The target is the antitoxin HicB from Auritidibacter, and the sequence used here may represent only one domain of the protein. The site considered is a surface where strands lie beside a helix, and the binder is a nanobody of 118 residues.

Target sequence: MSAYTAIARRWSGGWEIHVTDLGVTQARTLAAAEQQAADYIETLTGEAPVAVTDTPDLGELGSKVVQARKLSQDAAEAQARAASEIRGAVAELRSQGLSVTDIAAILGVSRGRVSQLTTGPHEEKAAA

Starting nanobody: QVQLQESGGGLVQAGGSLRLSCAASGTDFSDYDYGWYRQAPGKEREFVATISRRGYTSYADSVKGRFTISRDNAKNTVYLQMNSLKPEDTAVYYCAVIIEGPYIHLYWGQGTQVTVSS

The predicted pose of the binder on its target:
């Protein structure tokens, strides 16, 4: 299966889809652009199916959008890792006999938060 | 509406050459992609070659190296140079313009017969 890359550029009537080393097509919305590019490539090359990676080109704003998305993804991953690490710490402290009150003081969180971390994300599924 | 008129078909012996022409009218020629397709008796129409408005070309494996598609935007004409012809190249050859709308489709010319004898 042949793979193609395309860049979608905004214009007044929609999106121009520039398929690398092949040509240009267009779609009214970005959501339709990848399928339109695939249909266009299949028409021009006679191959089907084809793989298309379509990337919007927003100029200088595009760099800012990409960085913002990366920061958002990194933050989500960091939150997930921190939650996992904190659950591990709570489990270790409980295994050493520390009370919920003491663990809350050590971690700088509420006693309710410690209870949530002790219960784990799947405790409710096990009780059902 | 786009009008496509093919010419240049005929009878030729194996190993010979032909050049097909497709004159386009009724549209701004340089804004469109064009192609050649062919249909042998009893077979489905098949892709032969395309040329994009930016000049990029694609060929079916069966004709690669023997056929050359080109365009002349000043004459509103697409060409198919066919060299080293084989009997299996015998078909009606259709010029097509690729039309984009909610979905992509092709408008066809009337076709020109190419017959390659052994």
């Amino acid at each position: 299966m042949s793979a193609y890359t395309a860049i979608a550029r905004r214009w007044s009537g929609g999106w121009e889809i520039h398929v690398t080393d092949l040509g240009v097509t267009q779609a009214r919305t970005l959501a339709a652009a990848e399928q339109q590019a695939a249909d266009y490539i299949e028409t021009l090359t006679g191959e089907a199916p084809v793989a298309v990676t379509d990337t919007p080109d927003l100029g200088e704003l595009g760099s800012k959008v990409v960085q913002a998305r990366k920061l958002s993804q990194d933050a989500a991953e960091a939150q997930a890792r921190a939650a996992s690490e904190i659950r591990g710490a709570v489990a270790e402290l409980r295994s050493q006999g520390l009370s919920v009150t003491d663990i809350a003081a050590i971690l700088g969180v509420s006693r309710g938060r410690v209870s949530q971390l002790t219960t784990g994300p799947h405790e409710e599924k096990a009780a059902a | 509406q786009v009008q496509l008129q093919e010419s240049g078909g005929g009878l030729v012996q194996a190993g010979g050459s032909l050049r097909l022409s497709c004159a386009a009218s009724g549209t701004d020629f340089s804004d469109y992609d064009y192609g050649w397709y062919r249909q042998a008796p009893g077979k489905e129409r098949e892709f032969v070659a395309t040329i994009s408005r930016r000049g990029y070309t694609s060929y079916a494996d069966s004709v690669k190296g023997r056929f050359t598609i080109s365009r002349d935007n000043a004459k509103n004409t697409v060409y198919l140079q066919m060299n080293s012809l084989k009997p299996e190249d015998t078909a009606v050859y259709y010029c097509a313009v690729i039309i984009e709308g909610p979905y992509i489709h092709l408008y066809w010319g009337q076709g020109t017969q190419v017959t390659v004898s052994s």

The site takes in the target's strand residues Leu22 to Gln26, the helical residues Gln36, Asp39, Tyr40, Thr43, Leu44 and Thr45, and the loop residues Asp21 and Gly46. Numbering runs sequentially along each chain and follows no antibody scheme.

Every structure and outcome below comes from a model's prediction of the interface, and none is a laboratory measurement. Each candidate is made from the running best and compared with it. At first this is the starting nanobody, which the model cannot place on the target with confidence.

## Candidate 1: R54W/L106Y

With R54W in CDR2 and L106Y in CDR3, predicted affinity is lower. Both replacements introduce aromatic rings, which can bury a large area where a matching surface is available. Neither this candidate nor its parent has a reliable placement, so contacts cannot explain the decline or assign it to either replacement.

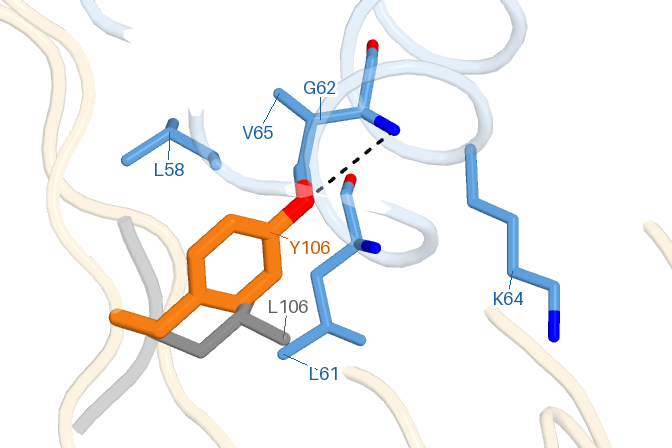
L106Y near target Leu61, Lys64 and Val65, with the old binder laid onto the new pose; in all close-ups the old side chain is gray, the new one orange and the target's residues blue. These views use one predicted model apiece and draw its polar contacts as dashes; the text counts only contacts that most of the models share.

## Candidate 2: D33E

The CDR1 replacement D33E is disfavored by the calculation. Glutamate keeps the negative charge but carries it one methylene farther from the backbone. The pose remains uncertain, yet the result suggests that charge alone does not define what this position needs.

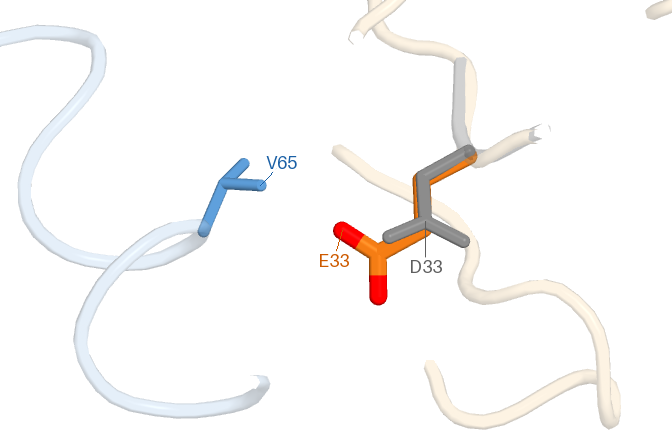
D33E near target Val65, with the old binder laid onto the new pose.

## Candidate 3: T50S/S58K

Two CDR2 replacements, T50S/S58K, are together predicted to destabilize the complex. The first removes a methyl group while keeping a hydroxyl, and the second introduces a long, positively charged side chain. There are no dependable contacts before or after to show which is responsible.

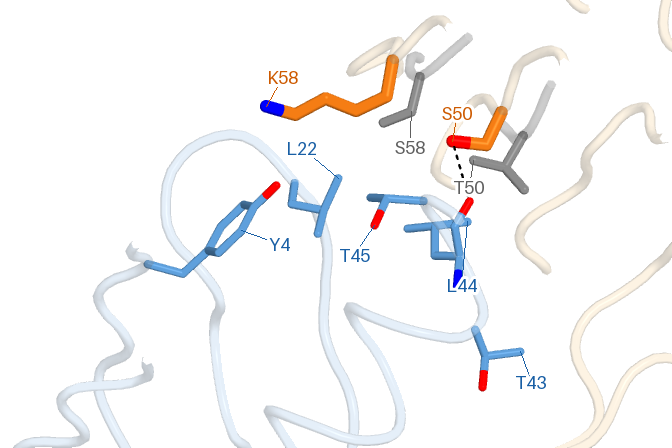
T50S/S58K with target Leu22, Thr43, Leu44 and Thr45.

## Candidate 4: R54E

R54E, in CDR2, leaves predicted binding essentially unchanged. The model can now place the binder, but Glu54 only grazes the target's Gly23 and Val24, neither of which offers a charged partner. That may be why reversing the charge brings no clear advantage. The starting nanobody remains the running best.

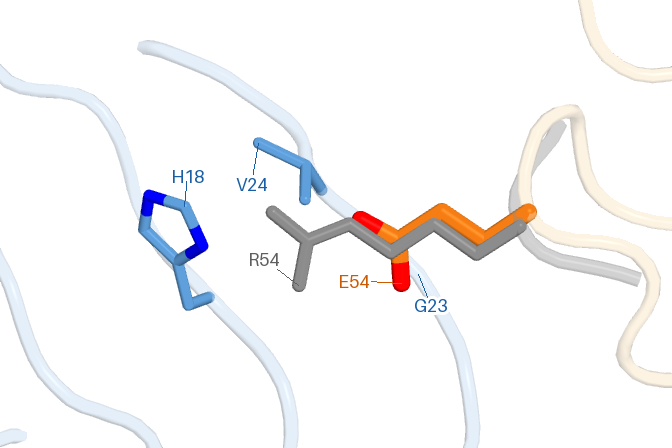
R54E with target His18, Gly23 and Val24.

## Candidate 5: Y56N

Y56N, also in CDR2, is expected to reduce affinity. A broad aromatic ring gives way to a small polar amide, and the binder's position is unresolved in both cases. Loss of surface for packing is a plausible cause, although no contact demonstrates it here.

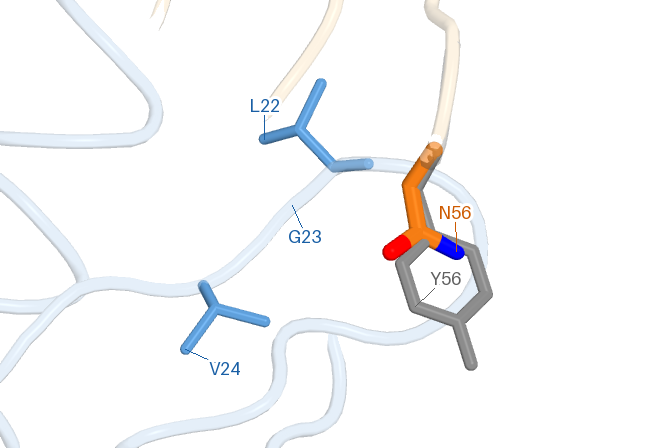
Y56N near target Leu22, Gly23 and Val24, with the old binder laid onto the new pose.

## Candidate 6: D33T/E100R

When D33T in CDR1 is combined with E100R in CDR3, predicted binding is reduced. The pair removes two negative charges and adds a positive one. Without a trustworthy pose, the effect of charge cannot be separated from that of shape, nor one replacement from the other.

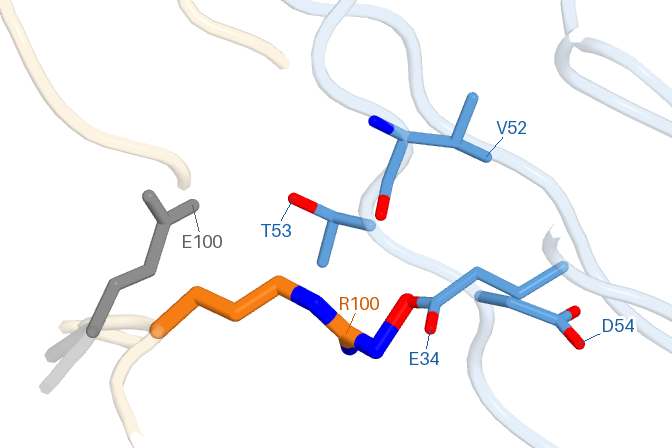
E100R near target Glu34, Val52, Thr53 and Asp54, with the old binder laid onto the new pose.

## Candidate 7: E100D

The CDR3 replacement E100D is predicted to stabilize the complex. The binder now adopts a defined pose, in which Asp100 forms a hydrogen bond with the target's Thr25. Aspartate is shorter and less flexible than glutamate, and may hold its carboxylate at a better distance from this strand. E100D is carried forward in the new running best.

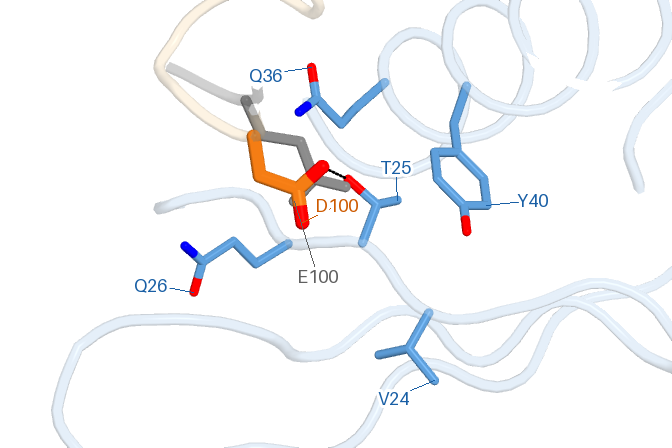
E100D with target Val24, Thr25, Gln26, Gln36 and Tyr40.

## Candidate 8: D33I/R54Y

Predicted affinity is much lower with D33I/R54Y, in CDR1 and CDR2. In the running best, the binder's Asp33 lies against the target's Tyr40 and hydrogen-bonds to it, whereas Arg54 has only marginal contact with the target's His18 and Val24. The candidate loses its defined pose. Isoleucine has no side-chain group able to keep the hydrogen bond, which makes it a likely cause, but a contribution from Tyr54 cannot be excluded.

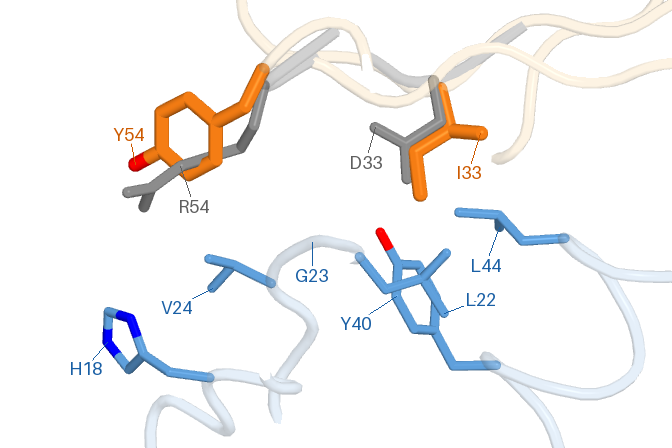
D33I/R54Y with target His18, Val24 and Tyr40, the variant laid onto the earlier design's pose.

## Candidate 9: I104F

I104F, in CDR3, is strongly disfavored by the calculation. The binder's Ile104 rests on the target helix, against Gln36, Asp39, Tyr40 and Thr43, and with phenylalanine the model no longer settles on a placement. Both side chains are hydrophobic, so shape is the probable difficulty: a larger, flat ring may not fit where a compact, branched chain does.

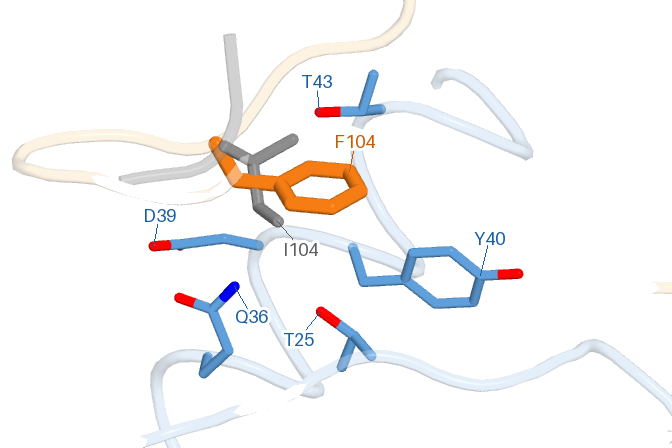
I104F with target Gln36, Asp39, Tyr40 and Thr43.

## Candidate 10: R54L/G101N

Combining R54L in CDR2 with G101N in CDR3 is expected to enhance affinity greatly. Where Arg54 only brushed the target, Leu54 packs against its Gly23, a residue whose lack of a side chain lets a nonpolar group approach the strand closely. The backbone hydrogen bond from the binder's Gly101 to the target's Gln36 disappears, and Asn101 makes only slight contact with Gln26.

The neighboring Asp100, however, gains a hydrogen bond to the target's Gln26 and a backbone hydrogen bond to Gln36, while the binder's Ser58 loses its packing against Thr45. The benefit may come from the leucine, from a rearranged CDR3 or from both, since neither replacement is tested alone. Both enter the running best.

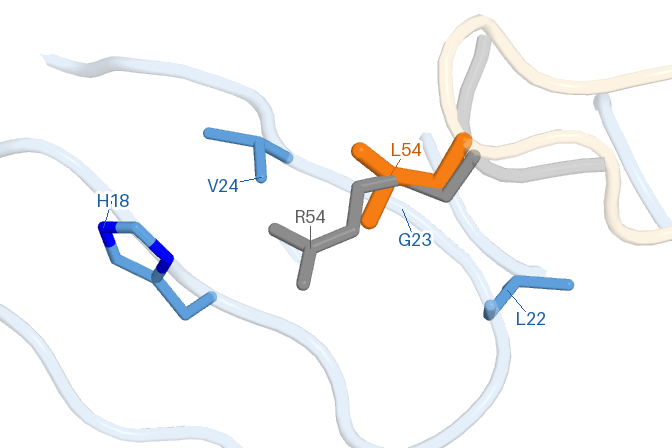
R54L with target His18, Leu22, Gly23 and Val24.

## Candidate 11: P102Y

With P102Y in CDR3, predicted binding is reduced. The binder's Pro102 scarcely reaches the target's Gln36, whereas Tyr102 hydrogen-bonds to the backbone of Gly13 and lies along Gln26, Ala27 and Arg28. The binder's Ser58 also regains its packing against Thr45.

Against these gains, Asp100 loses its hydrogen bonds to Gln26 and Gln36. Proline restricts the backbone and may hold the loop in the shape those bonds require. A residue with little contact of its own can thus matter through its neighbors, and the proline is retained.

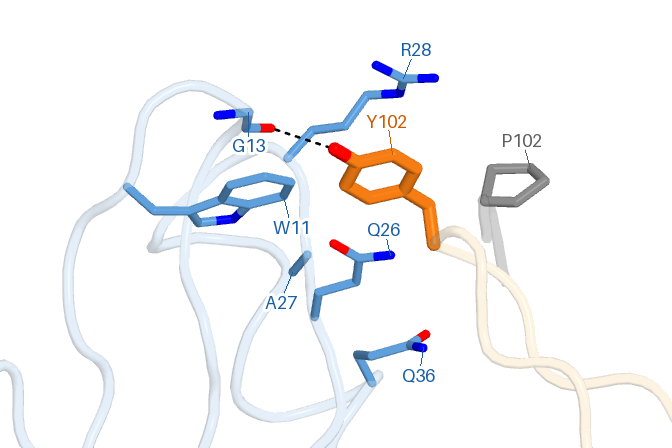
P102Y with target Gly13, Gln26, Ala27, Arg28 and Gln36.

## Candidate 12: R53W/Y56H

The CDR2 pair R53W/Y56H is predicted to destabilize the complex severely. In the running best, Arg53 hydrogen-bonds to the backbone of the target's Val24, and Tyr56 covers Asp21 and Leu22 while hydrogen-bonding to Asp21. The candidate cannot be placed reliably. Tryptophan lacks arginine's flexible reach, and histidine offers a smaller, more polar ring than tyrosine, so either could weaken the fit along the strand.

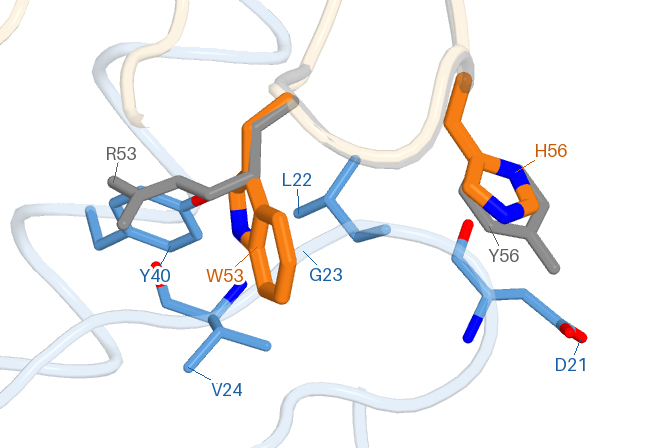
R53W/Y56H with target Asp21, Leu22 and Val24, the variant laid onto the earlier design's pose.

## Candidate 13: S58F

For S58F, in CDR2, predicted affinity is higher. Ser58 only skims the target's Leu22, Leu44 and Thr45, whereas Phe58 packs against all three. They form a largely nonpolar patch between strand and helix, which the ring appears to cover better than a small hydroxyl can.

Elsewhere, the binder's Ser52 gains packing against Leu44, Phe47 loses it, and Asp100 loses its packing against Thr25. S58F joins E100D and R54L/G101N in the running best.

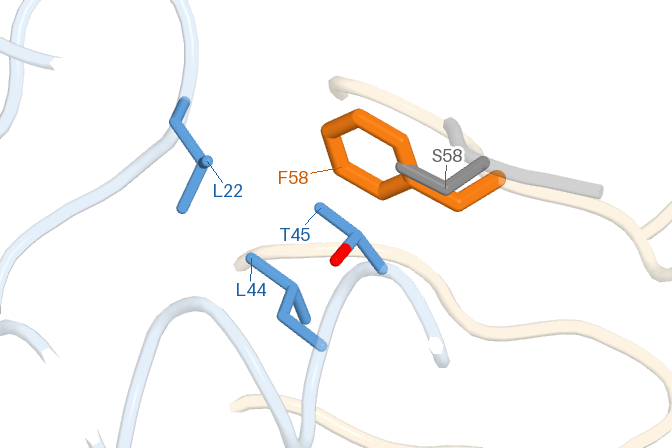
S58F with target Leu22, Leu44 and Thr45.

## Candidate 14: D33W

D33W, in CDR1, is expected to reduce affinity sharply. Asp33 both contacts and hydrogen-bonds to the target's Tyr40, and with tryptophan no dependable pose remains. The indole is much bulkier and cannot accept a hydrogen bond as a carboxylate does. Together with the result for D33E, this suggests that the position calls for a short side chain as well as an acceptor.

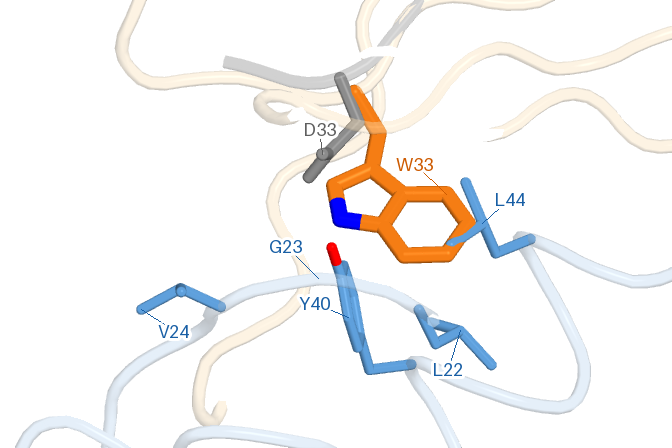
D33W with target Val24, Tyr40 and Leu44, the variant laid onto the earlier design's pose.

## Candidate 15: D33R/T50M

The calculation heavily disfavors D33R/T50M, in CDR1 and CDR2. Besides the bond from Asp33 to the target's Tyr40, the running best has one from Thr50 to the backbone of Leu44, a residue that Thr50 also packs against. The candidate's placement is uncertain. Each replacement exchanges a short hydrogen-bonding side chain for a longer one of different chemistry, and either could account for the loss.

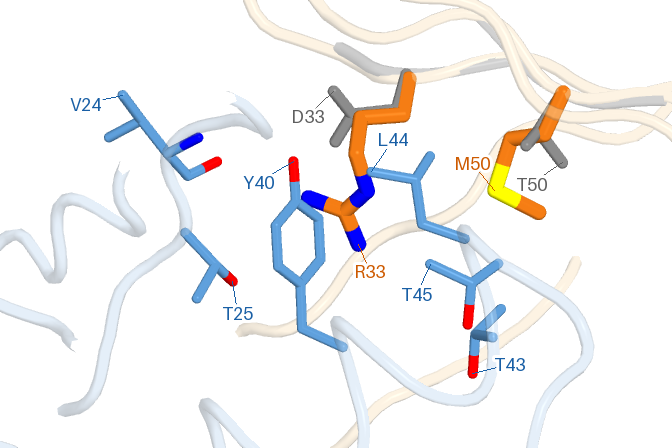
D33R/T50M with target Tyr40, Thr43, Leu44 and Thr45, the variant laid onto the earlier design's pose.

## Candidate 16: F58G

Predicted binding is greatly reduced by F58G in CDR2. The replacement removes the ring that covers the target's Leu22, Leu44 and Thr45, and the model loses confidence in the pose. This agrees with the gain from S58F. Because serine here did permit a defined pose, glycine's added backbone flexibility may also contribute.

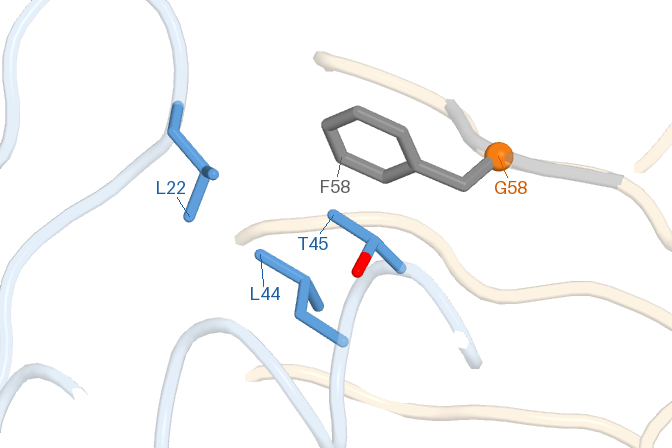
F58G with target Leu22, Leu44 and Thr45, the variant laid onto the earlier design's pose.

## Candidate 17: Y56F

Y56F, in CDR2, makes no appreciable difference to predicted affinity. Both rings lie against the target's Asp21 and Leu22, and the earlier hydrogen bond from Tyr56 to Asp21 is already absent from the running best. The hydroxyl therefore seems dispensable, while the result for Y56N suggests that the ring matters. Tyr56 is kept.

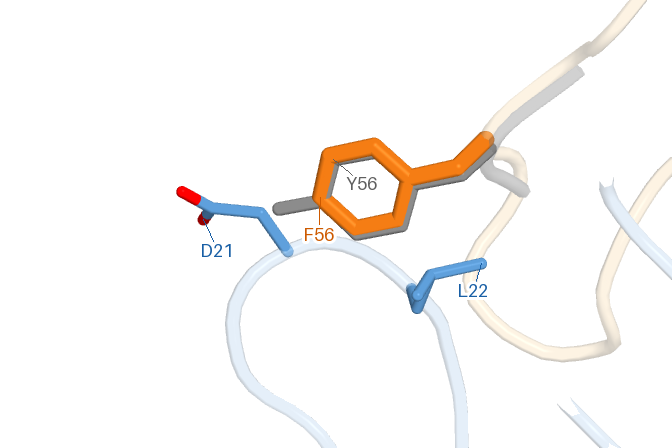
Y56F with target Asp21 and Leu22.

## The resulting design

The best design overall is candidate 13, which carries R54L/S58F/E100D/G101N. Its predicted affinity is much higher than that of the starting nanobody, although the modelled interface is only moderately confident.

Final nanobody: QVQLQESGGGLVQAGGSLRLSCAASGTDFSDYDYGWYRQAPGKEREFVATISRLGYTFYADSVKGRFTISRDNAKNTVYLQMNSLKPEDTAVYYCAVIIDNPYIHLYWGQGTQVTVSS

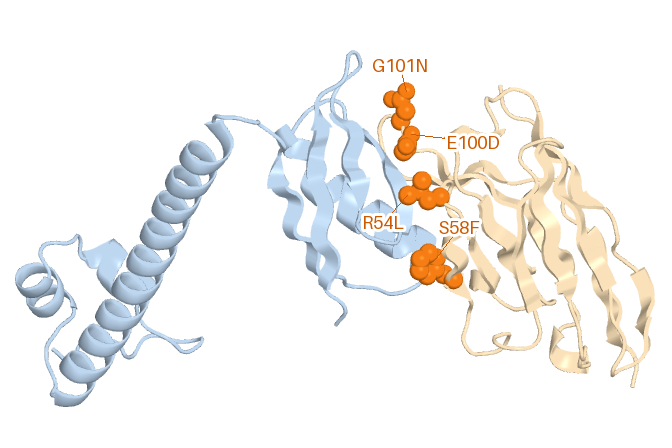
The whole final complex, with the target in pale blue, the binder in pale orange and the side chains that differ from the start as orange spheres.

## What the target asks of a binder

The predictions favor nonpolar coverage of the target's strand and helix, chiefly by CDR2. An aromatic ring at binder position 58 suits the patch of Leu22, Leu44 and Thr45, and either tyrosine or phenylalanine at 56 suits Asp21 and Leu22. Leu54 lies against Gly23 and Val24, though its benefit is seen only together with Asn101. On the helix, the compact Ile104 is preferred to phenylalanine. The binder's Ile98 contacts Thr43 and Leu44, and its framework Phe47 contacts Thr45 and Gly46, but neither is varied.

Around this packing, the predictions favor mostly short polar side chains. The binder's Asp33 hydrogen-bonds to Tyr40, and Asp100 to Thr25 and Gln26 and, through its backbone, to Gln36. Thr50, Ser52 and the longer Arg53 bond to the target's backbone at Leu44, Leu22 and Val24 respectively, although no candidate tests them individually.

The calculations argue against lengthening or enlarging the aspartate at 33, returning to glutamate at 100, removing the rings at 56 or 58, and placing an aromatic residue at 102 or 104. Added bulk is favored where it covers an underused nonpolar patch, and disfavored where it appears to disturb existing packing or hydrogen bonds.